# Substitutions in a minibinder against FlgN

The target was the flagellar protein FlgN from Dyella.

Target sequence: MLKRALEDLDSELAAYRKLSGMLDEQFQTAKRLDTTSLVQVGDAIAQEVARLDQRRRARMQLLHVATTLANRLPAAKSKLARQALEKRCAELKQLAMQCKASTLRNGQLLASQYDIMQRVLRGEQHTYAPG

Starting binder sequence: MKKLRKAVKKFEKAVDKGKDFDDIKKEFKKVQKAAKEELEELEDEDDDDDDDDDDDDFDNMSPAEKIIYVSDLLLFETLLFLFVRNKHIAKQLQ

This is the structural model for those sequences.
Amino acid sequence: MLKRALEDLDSELAAYRKLSGMLDEQFQTAKRLDTTSLVQVGDAIAQEVARLDQRRRARMQLLHVATTLANRLPAAKSKLARQALEKRCAELKQLAMQCKASTLRNGQLLASQYDIMQRVLRGEQHTYAPG
Amino acid sequence: MKKLRKAVKKFEKAVDKGKDFDDIKKEFKKVQKAAKEELEELEDEDDDDDDDDDDDDFDNMSPAEKIIYVSDLLLFETLLFLFVRNKHIAKQLQ
């Protein structure tokens, strides 16, 4: 049970690292104004977030059981087990916050590009029709 | 806690159904409010009662575990909303 919880946490960490890579791809795609790829990458990212949410929920149940079992171990082993679980949970939080920051960065770029496009369109609306 | 879970369920349903972004944003704001209120109540209680050796089964998340659960939930729902927002903006660029 404890070993399974640590393995599940490590798999979830890997999934967050994958998401981080997809967020970097989204950023580069936005910088190029590749709008078709932006939608496709956005859909893929949303799917990964949904999968991560399912893993997170399953992990919380498993983690509660694992913590209970760790507390029943002899004191030295109990401390080591608790530290291993806590370390991985801290890393998960760090990666999730990092992914949140990357998503915010991407949104700020997209919003800036949208504002620029809207100013161009309003300028064209004030210009006479072609001809 | 039940208020927070209801808000999350409504928000996630709005996302899944592809509702208007303004509606999704309104539902997300309700999630943020409910989560912040829950964290404030838990933090006030936890300052007085920080006991990590809960051996009781069932409804026995420690106060610290409850704070972690709510914080983790809010972080994840925020991430989901930000992805939906980015997708919405990206579609407007087309």
């Amino acid at each position: 049970m404890l070993k399974r919880a640590l393995e599940d946490l490590d798999s979830e960490l890997a999934a967050y690292r994958k998401l981080s890579g997809m967020l970097d791809e989204q950023f580069q795609t936005a910088k190029r104004l590749d709008t078709t790829s932006l939608v496709q990458v956005g859909d893929a990212i949303a799917q990964e977030v949904a999968r991560l949410d399912q893993r997170r929920r399953a992990r919380m149940q498993l983690l509660h059981v694992a913590t209970t079992l760790a507390n029943r171990l002899p004191a030295a082993k109990s401390k080591l087990a608790r530290q291993a679980l806590e370390k991985r949970c801290a890393e998960l939080k760090q990666l999730a916050m990092q992914c949140k920051a990357s998503t915010l960065r991407n949104g700020q770029l997209l919003a800036s590009q949208y504002d620029i496009m809207q100013r161009v369109l309003r300028g064209e609306q004030h210009t006479y029709a072609p001809g | 806690m039940k208020k927070l879970r209801k808000a999350v369920k409504k928000f996630e349903k709005a996302v899944d159904k592809g509702k208007d972004f303004d509606d999704i944003k309104k539902e997300f704001k309700k999630v943020q409010k409910a989560a912040k209120e829950e964290l404030e109540e838990l933090e006030d209680e936890d300052d007085d009662d920080d006991d990590d050796d809960d051996d009781d089964d069932f409804d026995n998340m420690s106060p610290a575990e409850k704070i972690i659960y709510v914080s983790d939930l809010l972080l994840f729902e925020t991430l989901l909303f930000l992805f939906v927002r980015n997708k919405h903006i990206a579609k407007q660029l087309q």

Every structure here was computed, and every statement about binding rests on a prediction for the interface rather than a measurement.

## Trial 1: L74Y/L82E/F83V

The consequence of L74Y/L82E/F83V for predicted binding was a gain, and this variant became the working design. All three positions lay on the binder's fourth helix. L82 had rested against target T103 and L104, whereas E82 lay along target K100 and formed a salt bridge with it. The large ring of F83 had reached target L19, L23, I45, V49 and T103, while the compact V83 sat against I45, A46 and V49. Position 74 made no steady contact with either side chain. The charge pair and the smaller hydrophobe were both plausible contributors, but their effects could not be separated.

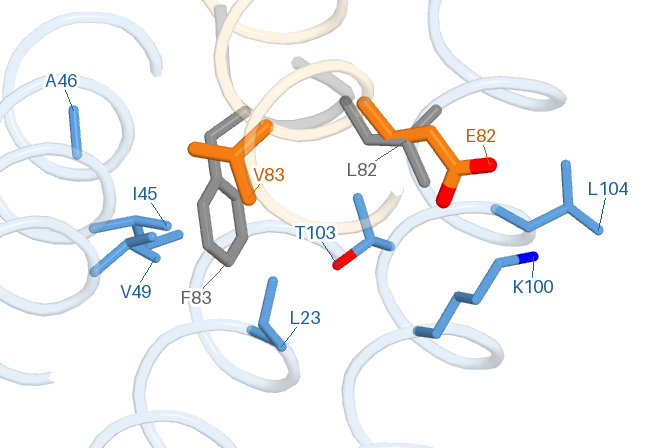
F83V and L82E near target I45, A46, V49 and K100, with old side chains in gray, new ones in orange and target residues in blue. Each close-up shows one of several predicted models, with close polar atoms joined by dashes; the text goes by what most predictions agree on, which may be fewer bonds.

## Trial 2: F76Q/Q92M/L93V

For the F76Q/Q92M/L93V variant, the predicted strength of binding stayed about the same, and the working design was retained. F76, midway along the fourth helix, had contacted target V49, L52, D53 and R56. Glutamine kept R56 and added a hydrogen bond to target Y16, perhaps offsetting the lost packing. Near the helix end, M92 met target Y114 as Q92 had, and the shorter V93 kept target Y114 and M117 but lost Q113.

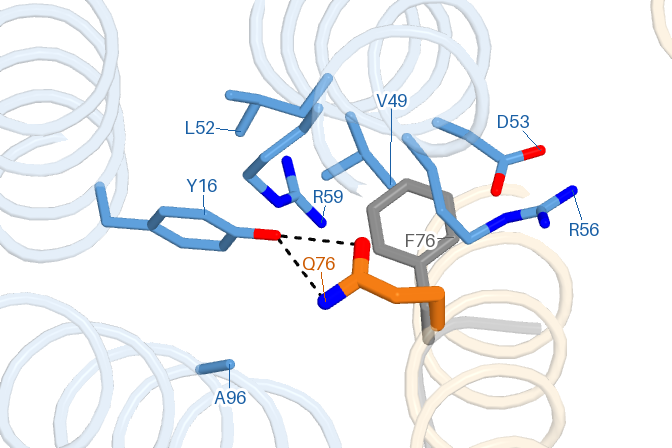
F76Q among target Y16, V49, L52, D53 and R56.

## Trial 3: D57L/F76M

With D57L/F76M introduced, predicted affinity rose, and both substitutions entered the working design. D57, on the third helix, had only grazed target M60, while leucine settled against target M60, Q61 and H64. The flexible M76 kept target L52 and D53 and reached Y16, giving up V49 and R56. Binder L73 now lay against target R56, and binder L79 against target V49 and K100, although binder E77 lost its salt bridge to R56. The added nonpolar packing probably outweighed that loss, but neither substitution could be credited alone.

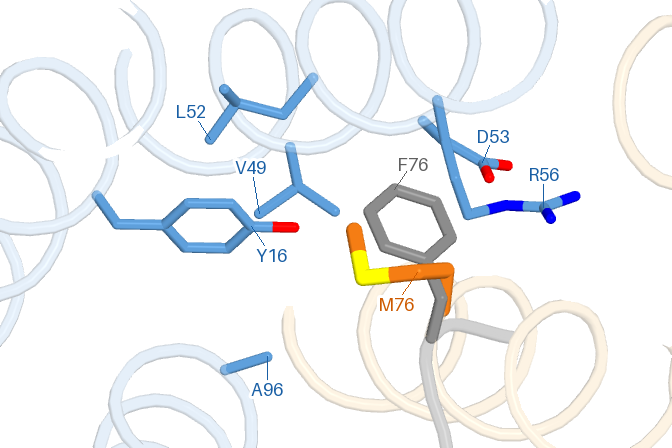
F76M beside target Y16, L52 and D53.

## Trial 4: L73E/N86P/K87R

Once L73E/N86P/K87R was in the sequence, predicted affinity was far lower, and the variant was dropped. No reliable pose emerged, so only the old contacts offered clues. L73 had lain against target R56, and K87 had paired with target D43. N86 had hydrogen-bonded to the backbone of target T103 and touched L110. Proline was the main suspect, because it cannot donate that bond and tends to disrupt helices.

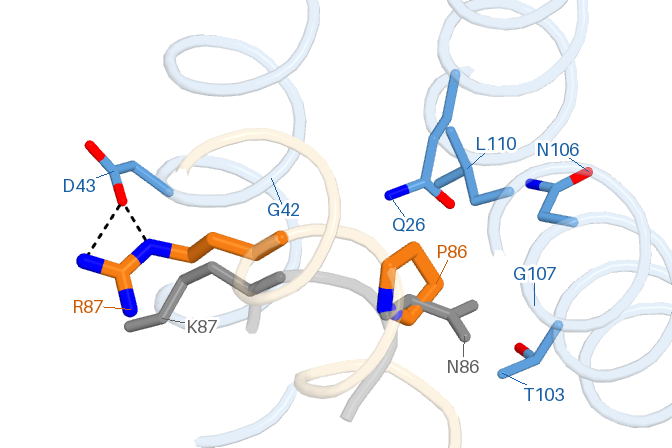
N86P and K87R near target G42, D43, T103 and L110.

## Trial 5: K25E/L80K/Q92K

When K25E/L80K/Q92K went into the binder, predicted affinity held, so the working design stood. L80 had covered target V49 and A50. Lysine instead formed a salt bridge with target D53, but also approached the positive target R57, and some neighboring packing was lost. These effects may have cancelled. K92 still lay against target Y114, and position 25, on the second helix, had no steady contact.

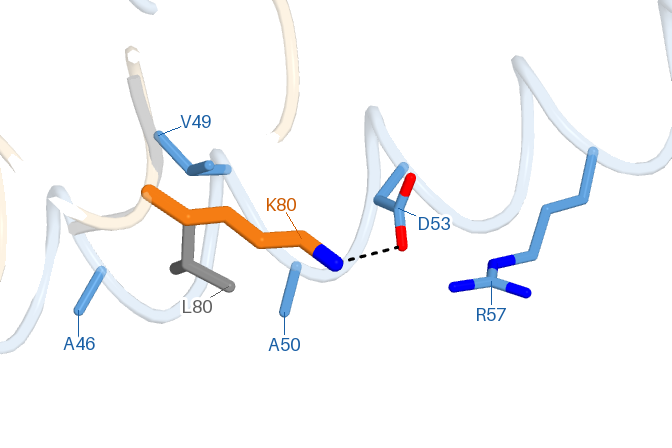
L80K near target V49, A50, D53 and R57.

## Trial 6: E12N/T78V

E12N/T78V made no real difference to predicted complex formation and was not kept. E12, on the first helix, had sat close to the similarly charged target D53, and asparagine removed that pairing while making little contact itself. V78 only brushed target K100, against which threonine had rested, and binder E82 also lost its packing there. Any relief of repulsion may have been offset by the looser fit.

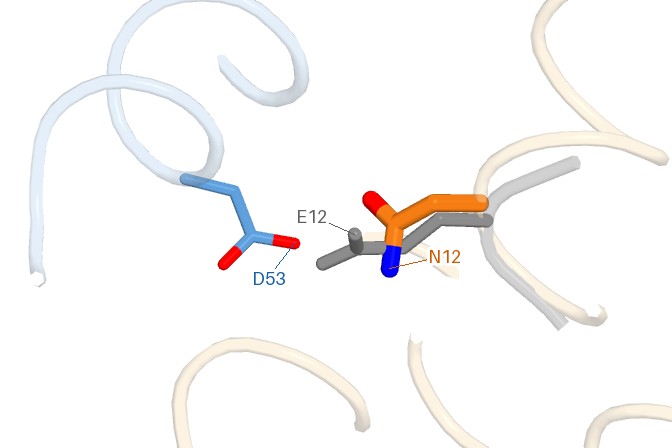
E12N next to target D53.

## Trial 7: E12N/F58Y/T78V

For E12N/F58Y/T78V, computed binding strength remained much as it was, and the working design stayed. N12 and V78 again made only glancing contact with target D53 and K100, respectively, and this time both binder L79 and E82 lost packing against K100. Position 58, on the third helix, had no steady target contact with either ring, so the added hydroxyl apparently contributed little.

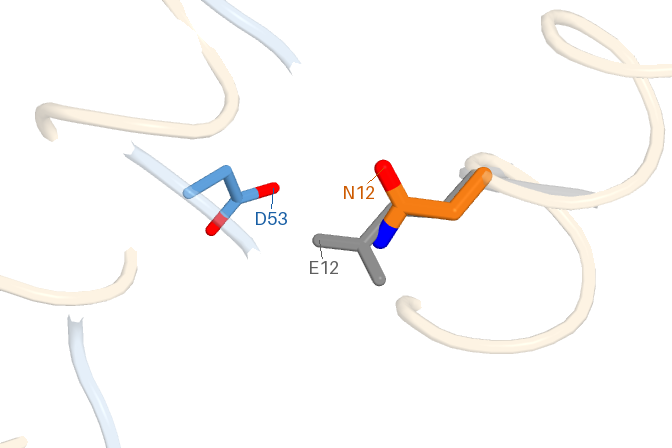
E12N and target D53.

## Trial 8: D44N/Q92K

With D44N/Q92K introduced, predicted affinity held steady, and neither substitution was adopted. Position 44, on the second helix, did not engage the target before or after. K92 lay against target Y114 as glutamine had, probably because both side chains offer methylene groups to an aromatic ring.

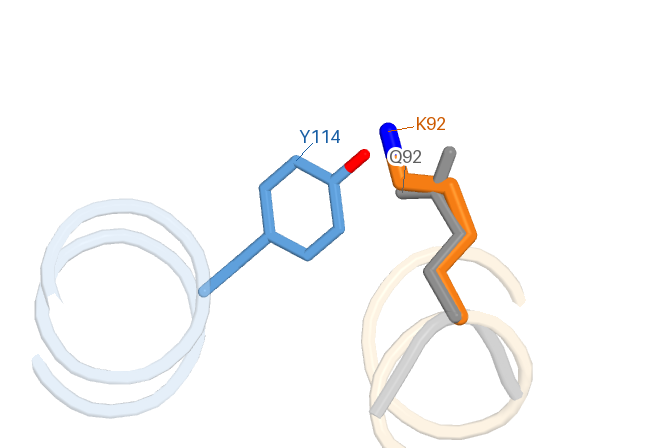
Q92K beside target Y114.

## Trial 9: E41I/Q92K

Once E41I/Q92K was in place, expected affinity was essentially unchanged, as was the working design. K92 again preserved the contact with target Y114. Position 41, also on the second helix, had no steady target partner, so the hydrophobic isoleucine had nothing there to cover.

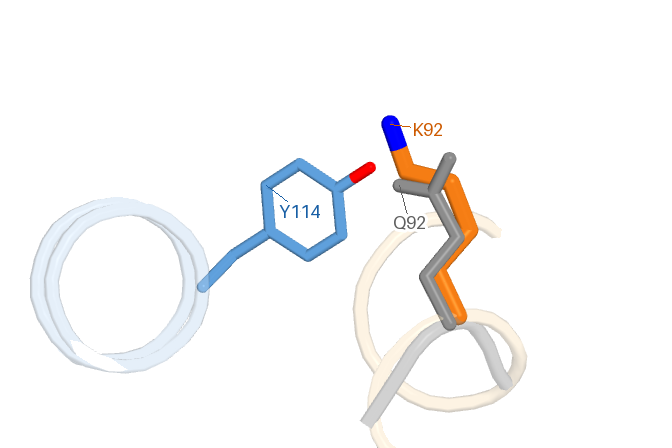
Q92K with target Y114.

## Trial 10: E77R/N86T

When E77R/N86T was put into the binder, predicted affinity fell sharply, and the variant was discarded. E77 had been near the negative target D53. Arginine made a salt bridge there, but stood close to the positive target R56. T86 gave up the hydrogen bond to the target's T103 backbone and bonded to target Q26 instead, touching L38 and L110.

The pose shifted. Binder M61, E65 and I68 gained contacts around target M60 and H64, while binder T78 and L79 lost target K100, and binder D72 lost its salt bridge to target K93. The new interactions apparently could not replace the original arrangement, though either substitution might have driven the shift.

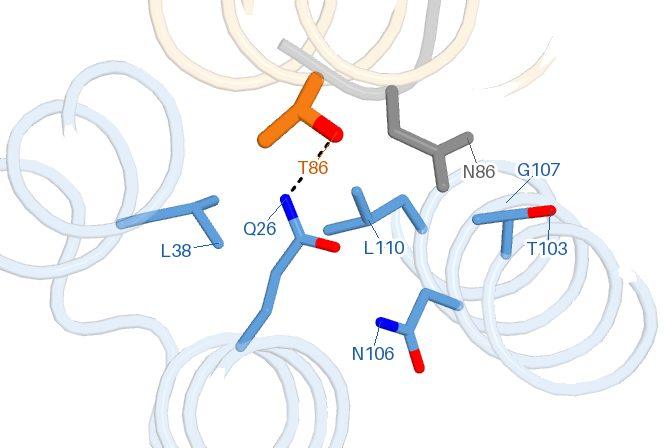
N86T among target Q26, L38, T103 and L110.

## Trial 11: L75Y/V83M

The effect of L75Y/V83M on predicted binding was a large loss, and the working design was kept. L75 had contacted target M97 and K100, but tyrosine retained only M97. V83, by now nestled among target I45, A46, V49 and T103, gave way to a methionine that reached L23 but lost A46 and T103. Binder D72 switched from target K93 to R59, and binder L79 and L80 lost packing. One or both larger side chains may have unsettled the helix's fit.

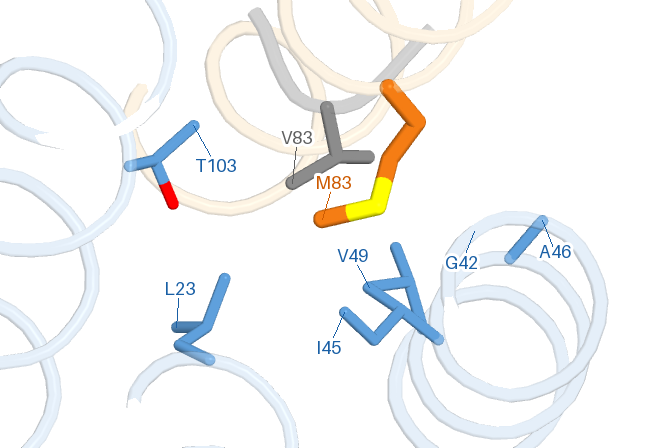
V83M among target L23, I45, A46, V49 and T103.

## Trial 12: D55Y/Q92M

For the D55Y/Q92M variant, modelled binding strength persisted at about the same level, and it was set aside. Position 55, in a loop, made no steady target contact in either form. M92 rested on target Y114, as glutamine and lysine had, suggesting that this contact accepted varied long side chains.

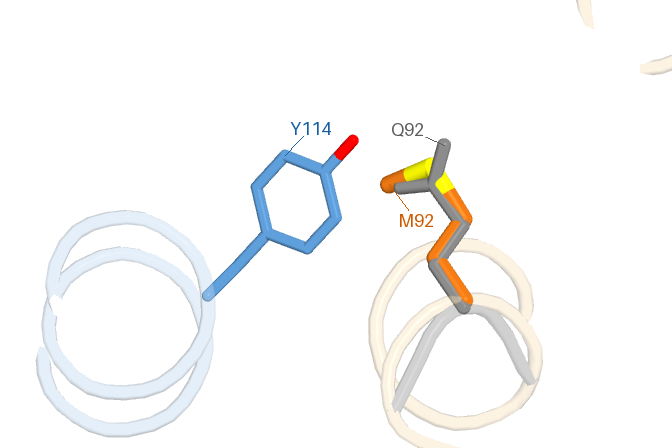
Q92M against target Y114.

## Trial 13: M61F/K87R

With M61F/K87R introduced, predicted affinity hardly moved, and the working design stood. Binder M61, in a loop, had skimmed target M60, while phenylalanine lay against target H64 without evident benefit. R87 reproduced lysine's packing on target G42 and D43 and its salt bridge to D43. This tolerance made K87R an unlikely cause of the loss in trial 4.

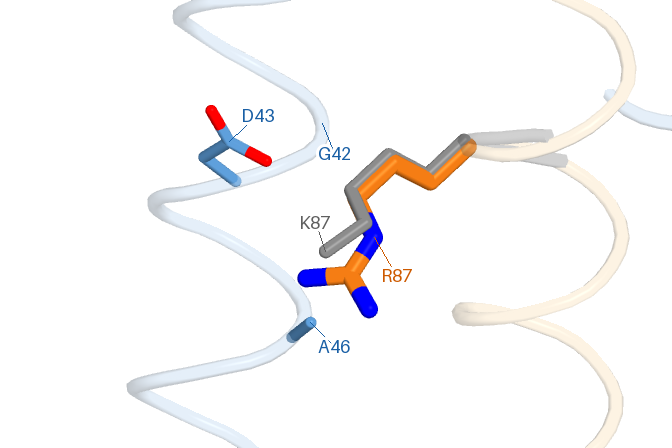
K87R near target G42, D43 and A46.

## Trial 14: E12V/V83F/Q94N

Once E12V/V83F/Q94N was in the sequence, computed affinity was much lower, and the variant was rejected. The binder could not be placed with confidence. E12 had been near target D53, and the terminal Q94 had lightly touched target T35, T36 and V39. A ring might have crowded the site that valine occupied, yet the starting design had accommodated F83, so the contacts did not fully explain the result.

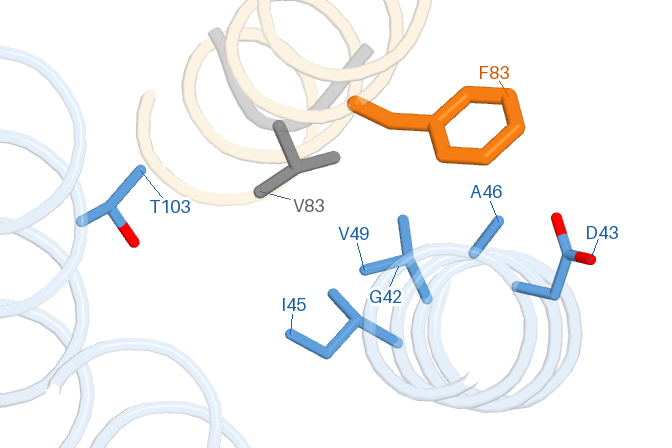
V83F near target I45, A46, V49 and T103.

## Trial 15: R5K/V83E

When R5K/V83E went into the binder, predicted affinity dropped steeply, and neither substitution was kept. Position 5, on the first helix, had no steady target contact. E83 hydrogen-bonded to target Q26 but retained only I45 of valine's partners. The salt bridges from binder E82 to target K100 and from binder D72 to target K93 both disappeared. Placing a carboxylate in a largely nonpolar site was the likeliest cause.

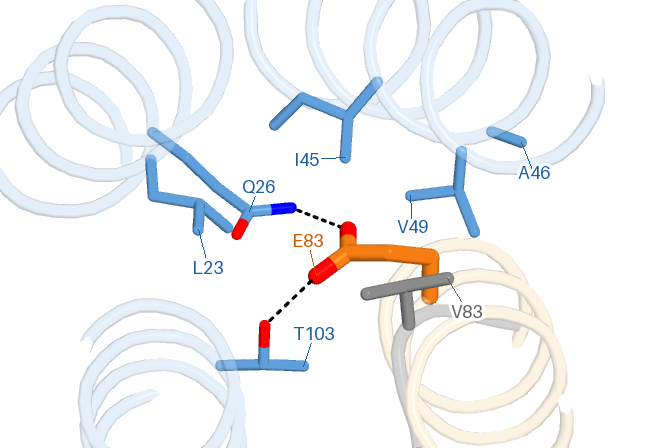
V83E among target Q26, I45, A46 and V49.

## Trial 16: R5L/K91N

R5L/K91N left predicted complex formation about the same, and the working design remained. Position 5 again lacked a steady contact. K91, late in the fourth helix, had lain against target V39, which the shorter asparagine scarcely reached. That peripheral contact seemed to matter little.

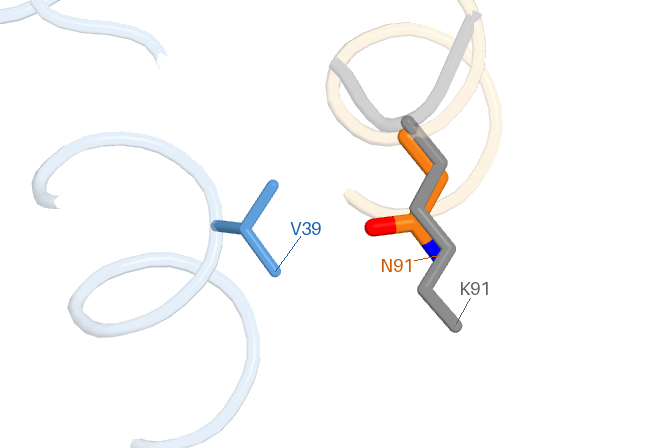
K91N beside target V39.

## Trial 17: E77F/L80S/V83L

For E77F/L80S/V83L, predicted binding strength shrank greatly, and the variant was not adopted. F77 removed the like charge near target D53 but only grazed target R56. S80 gave up most of leucine's cover of target V49 and A50, and L83 kept target I45, V49 and T103 but lost A46. Binder D72 again lost target K93, and binder L79 and E82 lost packing on target K100. Poorer nonpolar fit was a reasonable explanation, though no single substitution was isolated.

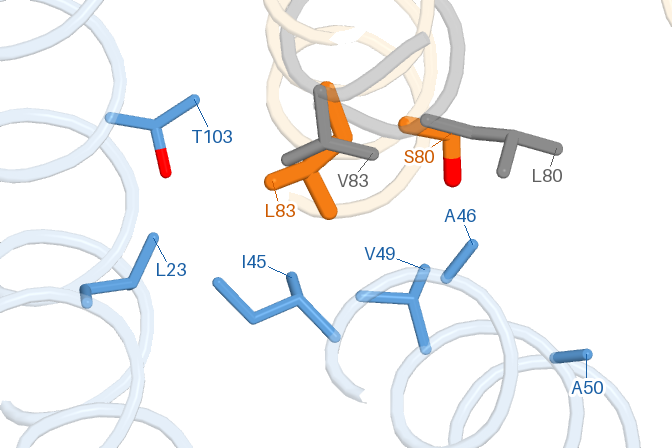
V83L and L80S near target I45, A46, V49, A50 and T103.

## The final design

The best design was the one from trial 3, carrying D57L/L74Y/F76M/L82E/F83V. Its interface was modelled with confidence, and its predicted binding was far better than that of the start.

Final sequence: MKKLRKAVKKFEKAVDKGKDFDDIKKEFKKVQKAAKEELEELEDEDDDDDDDDDDDLFDNMSPAEKIIYVSDLYLMETLLFEVVRNKHIAKQLQ

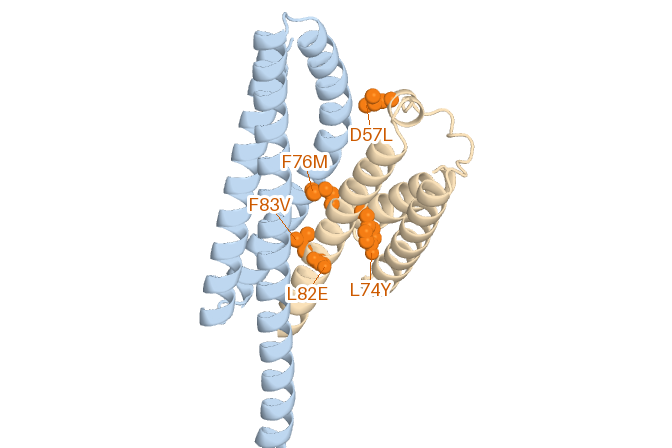
The whole final complex, with the target in pale blue, the binder in pale orange and side chains that differ from the start as orange spheres.

## What the predictions favored

The binder's fourth helix carried most of the interface. The predictions favored a small hydrophobe, valine, at position 83 against target I45, A46, V49 and T103, supported by leucines at 75, 79 and 80. They also favored the combination of methionine at 76, near target Y16 and L52, and leucine at 57, against target M60, Q61 and H64.

The preferred polar arrangement had binder N86 bonded to the target's T103 backbone, acidic residues at 72 and 82 facing target K93 and K100, and lysine or arginine at 87 facing target D43. Positions 91 and 92 were tolerant, and substitutions away from the interface brought no evident benefit.

The predictions argued against a larger or charged side chain at 83 and against proline or threonine at 86, although each was tested only alongside other substitutions. Every large predicted loss involved one of those two positions, and wherever a pose could be examined, the salt bridge from binder D72 to target K93 had broken too.